The target was a DUF1931 family protein from Pseudomonadota.

Target sequence: MRLESTQLSTRMNLALERKSAAAEGVAESSEADKQAFRDSLRVSLSEQGKARSAAAQKNRDIDESSLPDVVKDLLKRIRELKAQIEAKRNELKEVMQDQSLDPEAKRIKIETLQGELASLQGALSSANATLIKTLREQDLSDQQMQEVASLVMK

Starting minibinder sequence: SDDDDDREIIEEVIAEMMSYIKQRLKRIRESGGPSIEEKQEIFLIMLILMLLIRRRPGSPYYHYYKPEADDLYEEFEELFDEFRDDVDDDEDDD

The two are predicted to dock like this:
């Protein structure tokens, strides 16, 4: 039983390293930010205010933490990837429920979305692996480790 | 016992993380649909839990919490049997 704990840590690191090598090139978040700006010009001020407040609230807890900047950046990246994955899953669900699509066009679109989702999941796995490696390299205090745990469980 | 019940901040965090993992695994089992990102999130939290447990290997909470954390890992592996074996079936098709 004690060997399983050590083996677990080693297996998790190896799995995350393999996925992280495959998941480079994550520049798409800049396009989403520009689109959000254009949408805010068309949406009422009260609607835009709620959306911006929710996004700012999501990362304010990270910004207010006592964590090193490299850890904060990784936590923010993980949250952004989770949001992109959620959006992609919703898009996939909408396509799967759209009975007006030609069946072959629907199948191709589903396969494309599944490929994009897999790429985002690989990027998330890579970010998670980098976070763990960074936490092992940083000499974080007990309070800082509590902050990491709390932030990843949100 | 009352004066000895002062829990260190790390012990409270370990207990909270284990409760969170248990609740997530229970919800996944009842919902019938675990996602890959749910697996990755629980895996990350389990890795951080192991980091916390190993910070003080000579403390009583290492020996107290490690068996339960190992049990949670086994439950996680049974629920998501994806990390080790099933890659072989998909990779070898030509």
């Amino acid at each position: 039983m004690r060997l399983e704990s050590t083996q677990l840590s080693t297996r998790m690191n190896l799995a995350l390293e393999r996925k992280s090598a495959a998941a480079e090139g994550v520049a798409e978040s800049s396009e989403a930010d520009k689109q959000a700006f254009r949408d805010s010009l068309r949406v009422s001020l009260s609607e835009q205010g709620k959306a911006r407040s929710a996004a700012a609230q999501k990362n304010r807890d990270i910004d207010e933490s006592s964590l090193p900047d490299v850890v904060k950046d990784l936590l923010k990246r993980i949250r952004e990837l989770k949001a992109q994955i959620e959006a992609k899953r919703n898009e996939l669900k909408e396509v799967m429920q759209d009975q007006s699509l030609d069946p072959e066009a629907k199948r191709i679109k589903i396969e494309t979305l599944q490929g994009e989702l897999a790429s985002l999941q690989g990027a998330l796995s890579s970010a998670n692996a980098t976070l763990i490696k960074t936490l092992r390299e940083q000499d974080l205090s007990d309070q800082q480790m509590q902050e990491v745990a709390s932030l990843v469980m949100k | 016992s009352d004066d000895d019940d002062d829990r260190e901040i790390i012990e409270e965090v370990i207990a909270e993380m284990m409760s969170y993992i248990k609740q997530r695994l229970k919800r996944i089992r009842e919902s019938g649909g675990p996602s890959i990102e749910e697996k990755q999130e629980i895996f990350l939290i389990m890795l951080i839990l192991m980091l916390l447990i190993r910070r003080r290997p000579g403390s009583p909470y290492y020996h107290y919490y490690k068996p339960e954390a190992d049990d949670l890992y086994e439950e996680f592996e049974e629920l998501f049997d994806e990390f080790r074996d099933d890659v072989d079936d998909d990779e070898d098709d030509d």

All structures, and every gain, loss or lack of change in binding described here, were computational estimates rather than measurements.

The binder mutations I9F and M17Y were predicted to make a far looser binder than the parent (the best design so far, here the starting sequence). In the binder's first helix, I9 had packed against target Q146, and M17 against target A149 and M153. The variant could not be placed on the target with confidence. The bulkier aromatic rings may not have fitted, although neither mutation was tested alone.

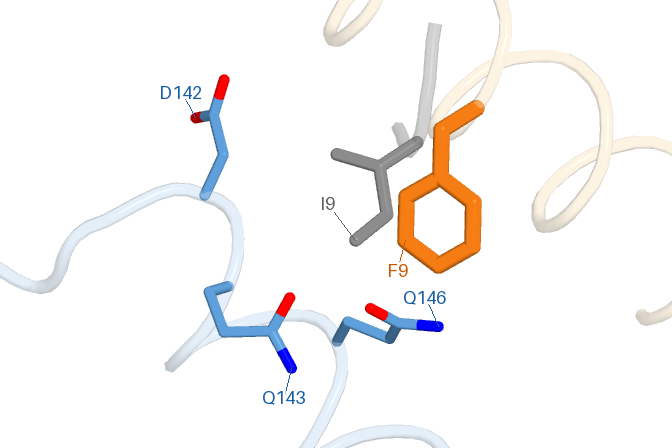
I9F laid onto the parent's pose near target D142, Q143 and Q146, with the old side chain gray, the new one orange and target residues blue. In every panel, a dashed line is a polar contact in that particular model; the text follows the consensus of the predictions, so the two can differ.

In the variant carrying I36P, L44H and K66E, predicted target binding was diminished. Binder L44, in the second helix, had rested against target N128, L131 and I132, whereas H44 met target M153 in a different pose. Position 36 still touched target Q121, and position 66 made no lasting contact. A polar ring probably suited the largely hydrophobic site poorly, though proline could also have disturbed the helix.

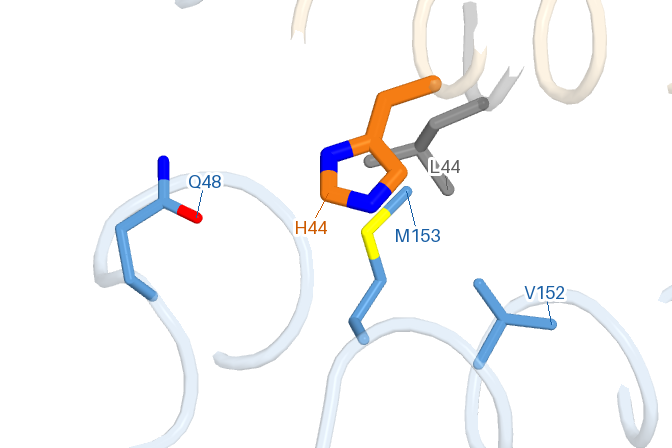
L44H, with the old binder laid onto the new pose, near target Q48, V152 and M153.

With Q40L and Y73R in place, the binder was expected to bind better. Binder Q40 had hydrogen-bonded to the backbone of target Q121 and touched S125; in a shifted pose, L40 packed against target L124 and S125. Position 73, in the third helix, had no stable contact before or after. Hydrophobic packing plausibly outweighed the lost hydrogen bond, but the mutations were not separated. This variant became the parent.

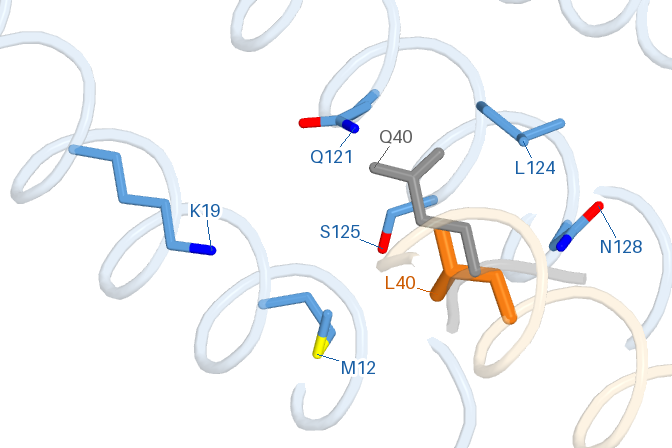
Q40L among target residues including Q121, L124, S125 and N128.

According to the prediction, L44V with L52F made the binder much worse at holding the target. The pose shifted, and the shorter V44 retained target N128 but lost L131 and I132. Binder F52 kept the leucine's contact with target M145 and added Q146. Valine appeared too short to reach the hydrophobic patch, although the larger residue at 52 may have contributed.

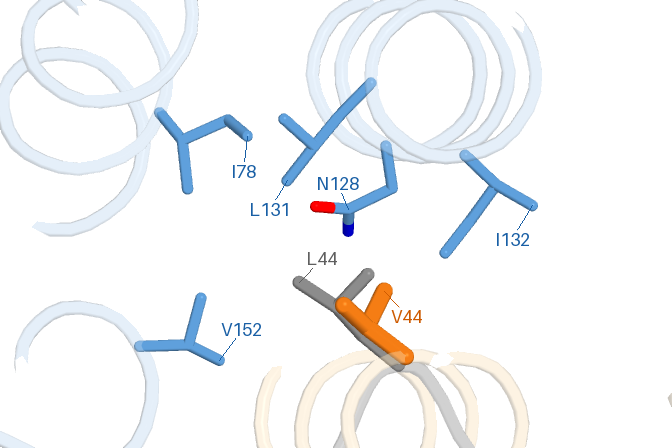
L44V near target I78, N128, L131, I132 and V152.

L44S with R55E was computed to be highly unfavorable for binding, and no reliable pose emerged. In the parent, binder R55 had formed a salt bridge with target D142, hydrogen-bonded to the L140 backbone and lain against M145. Glutamate would bring a like charge toward D142, while serine would remove most of the nonpolar surface of L44. Either could explain the loss.

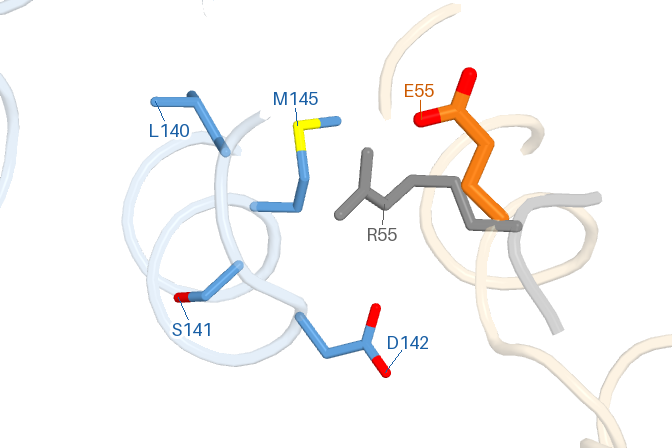
R55E laid onto the parent's pose beside target L140, S141, D142 and M145.

The effect of E82R and R84A on the binder's predicted hold was negligible. Neither third-helix position engaged the target persistently. As the pose shifted, binder R55 gained a hydrogen bond to the target S141 backbone, binder L72 met target I132, and binder E75 paired with target R136, while binder I45 lost target M153. These changes brought no net benefit, and the parent was retained.

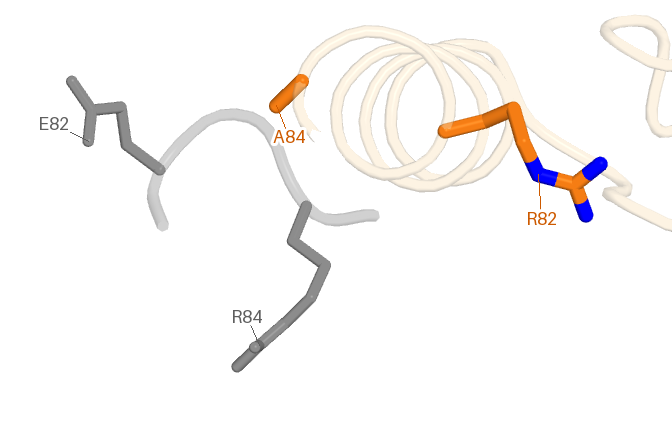
E82R and R84A, with the old binder laid onto the new pose and no target residue close enough to draw.

E37Y and D88T likely made the binder far looser than the parent. Binder E37 had packed against target I85 and R89, formed a salt bridge with R89 and hydrogen-bonded to Q121. In a shifted pose, Y37 lay against target K82, I85 and L124 without either polar interaction, and binder L44 picked up target V152. Because loop position 88 stayed clear of the interface, losing the glutamate's interactions was the more probable cause.

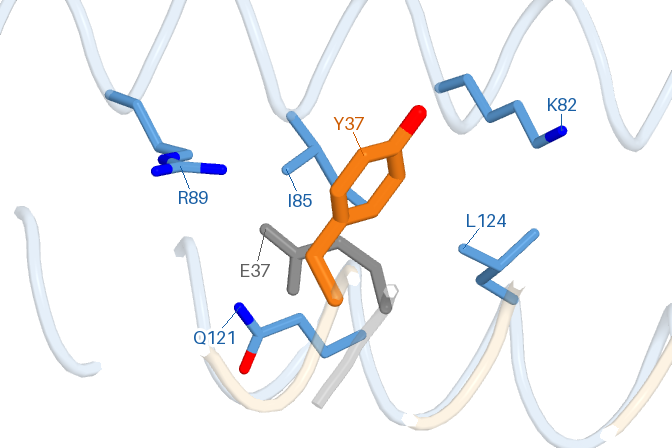
E37Y among target K82, I85, R89, Q121 and L124.

With the mutations M17V, D88G and D89P, modelled binding was preserved, and the parent stood. Binder V17 still reached target M153 but no longer A149, and the two loop positions made no lasting contact. The pose shifted, with binder L44 gaining target V152 and binder I48 losing target L135. A smaller hydrophobic residue thus seemed tolerable at 17.

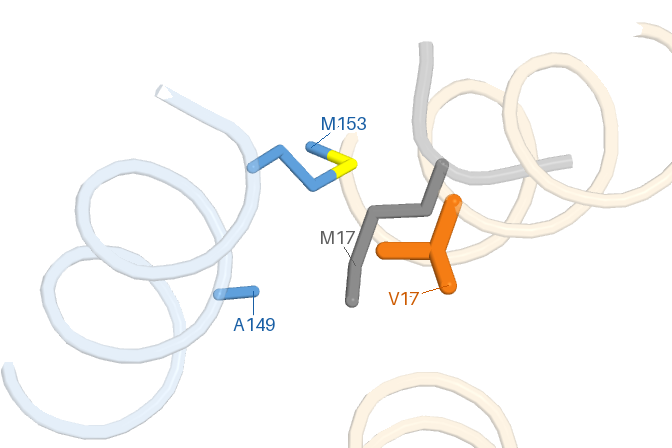
M17V beside target A149 and M153.

Carrying L44H and D86S, the binder was expected to bind much worse, and it lacked a dependable pose. Binder D86, a loop residue, had made no stable target contact, which pointed to the loss of L44 packing against target N128, L131 and I132. Histidine, valine and serine at 44 had each accompanied a predicted decline, always alongside other mutations, suggesting that the site needed leucine's reach and hydrophobicity.

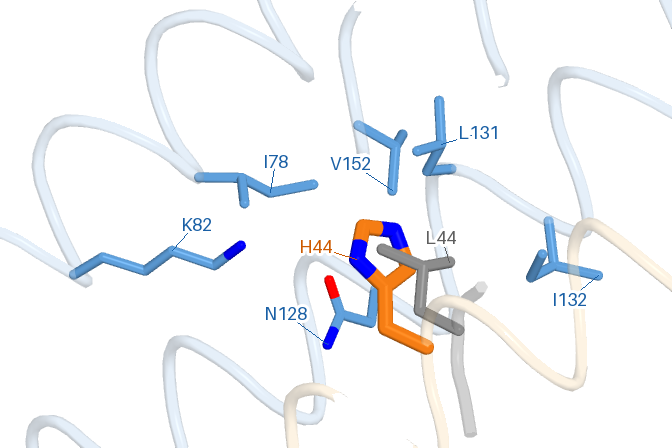
L44H near target I78, K82, N128, L131, I132 and V152.

The prediction for I45E with R55M was a much poorer hold on the target. Binder I45 had packed against target M153, whereas E45 only grazed V152. Binder M55 stayed against target M145 but lost the D142 salt bridge and the L140 backbone hydrogen bond. The pose moved, and binder I48 lost target L135. Placing a charge beside nonpolar residues and removing the arginine's polar interactions were both plausible penalties.

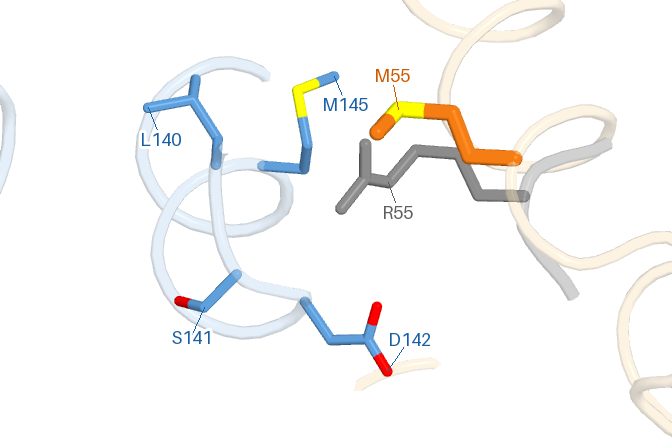
R55M beside target L140, S141, D142 and M145.

E41H with L47Q was predicted to be favorable for binding. Binder H41 replaced the glutamate's salt bridge to target K82 with a hydrogen bond and also packed against target V152, as did binder L44 in the shifted pose. Binder Q47 kept the leucine's contact with target I132. The added packing may have helped, though neither mutation could be credited individually. Both were carried into the new parent.

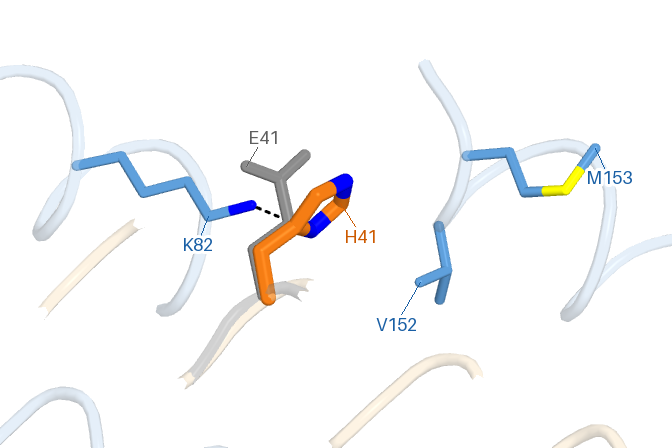
E41H near target K82, V152 and M153.

Introducing I45V and D70E left the computed hold essentially as it was, so neither was adopted. Binder I45 had touched target V152 and M153, and V45 kept only M153. Position 70, in the third helix, had no persistent contact. Position 45 apparently tolerated a slightly smaller side chain that remained nonpolar.

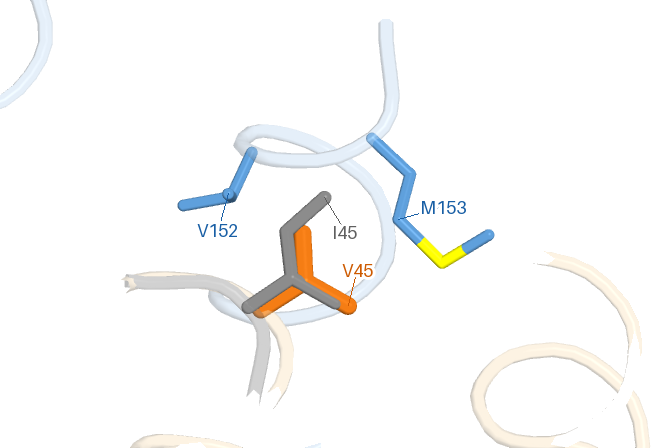
I45V, with the old binder laid onto the new pose, beside target V152 and M153.

K66V, P67R and D70E likely made the binder tighter than the parent. None of these third-helix positions contacted the target stably, before or after. Elsewhere, binder I10 gained target Q146, and binder R55 added packing against target D142 and a hydrogen bond to the S141 backbone. Binder H41 and L44 lost target V152, and binder I45 lost M153. The contacts offered no clear explanation, although replacing proline might have steadied the helix. This variant became the parent.

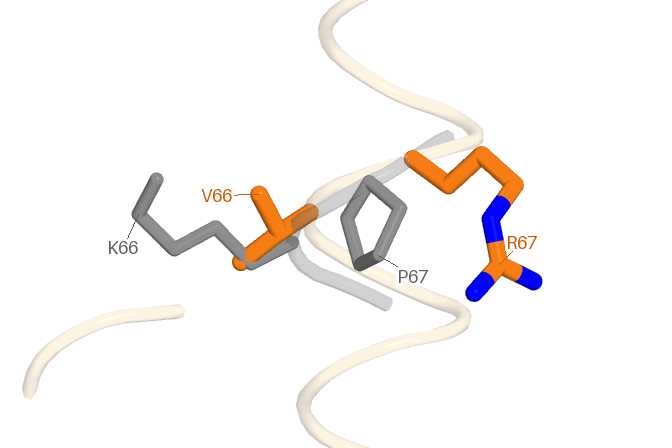
K66V and P67R, with no target residue close enough to draw.

In the variant with I36V, F43K and E91V, predicted binding was maintained without improvement, and the parent was kept. Binder V36 packed against target Q121 just as isoleucine had. Position 43, in the second helix, and position 91, in the terminal loop, made no lasting contact with the target.

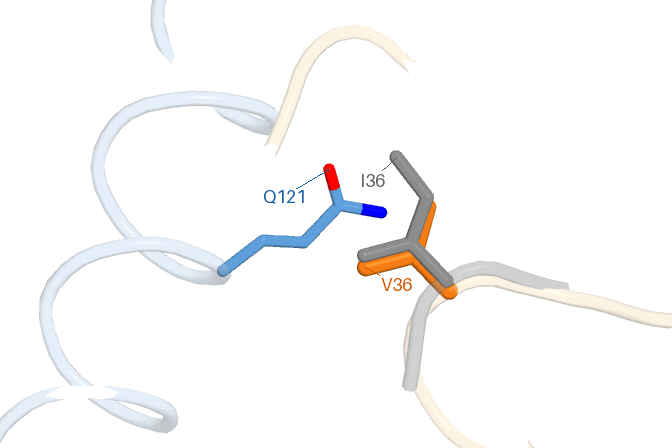
I36V beside target Q121.

With only F43K and E91V in place, the binder was expected to bind about as well as the parent, which again stood. Both positions remained outside the interface. Comparison with the preceding variant suggested that the choice of isoleucine or valine at 36 mattered little.

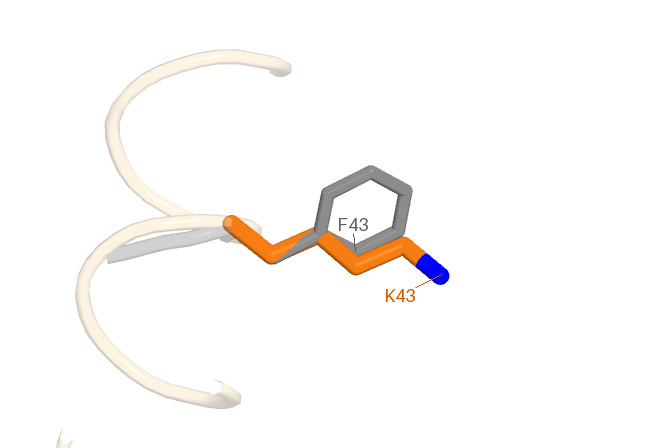
F43K, with no target residue near enough to be shown.

According to the prediction, F43K with R54A made the binder no better or worse at holding the target. Binder R54 had sat close to the like charge of target R136, while neither A54 nor K43 made a stable contact. Binder I45 regained target M153. Removing the apparent repulsion brought no evident gain, and the parent was retained.

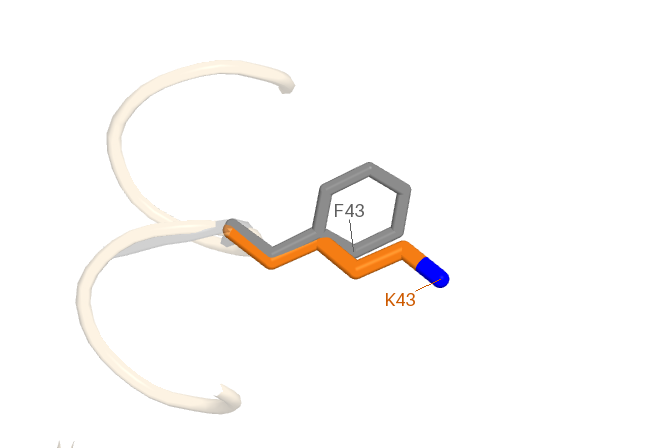
F43K, shown without target residues because none lay close enough.

The best design overall carried Q40L, E41H, L47Q, K66V, P67R, D70E and Y73R. It was predicted to bind far better than the starting design, through a confidently modelled interface.

Final sequence: SDDDDDREIIEEVIAEMMSYIKQRLKRIRESGGPSIEEKLHIFLIMQILMLLIRRRPGSPYYHYYVREAEDLREEFEELFDEFRDDVDDDEDDD

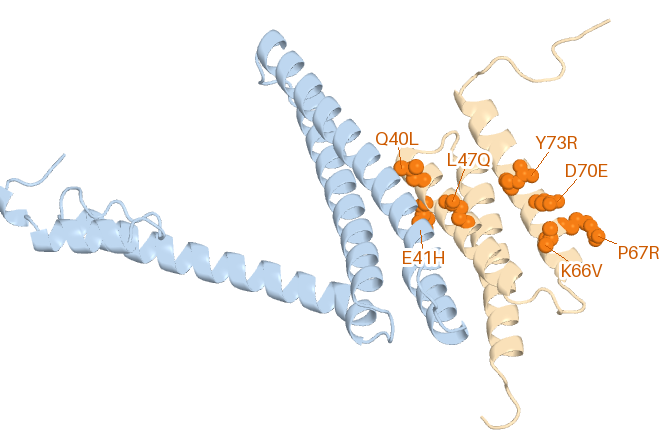
The whole final complex, with the target pale blue, the binder pale orange and side chains differing from the start as orange spheres.

Taken together, the predictions favored a second binder helix with a hydrophobic face and polar anchors at its ends. That face placed binder L40 against target L124 and S125, L44 against N128, L131 and I132, I45 against V152, and I48, L51 and L52 across L135, M145, A149 and V152. At one end, binder E37 paired with target R89 and hydrogen-bonded to Q121. At the other, binder R55 and R56 paired with target D142, and R55 also bound the L140 and S141 backbone. Polar side chains were accommodated at binder 41, where histidine hydrogen-bonded to target K82, and at 47, where glutamine lay against I132. The first helix added mostly nonpolar packing, with binder I9, I10 and V13 against target Q146, and E16, M17 and Y20 against M153.

With the caveat that mutations were tested in combination, the predictions favored keeping leucine at binder 44, an acid at 37, arginine at 55 and aliphatic residues at 40 and 45. They argued against shorter or polar residues at 44, an acid at 45, loss of the charged anchors, and paired aromatic substitutions at 9 and 17. Valine appeared tolerated at 17, 36 and 45, and changes outside the interface were mostly neutral, apart from the predicted gain with K66V, P67R and D70E together.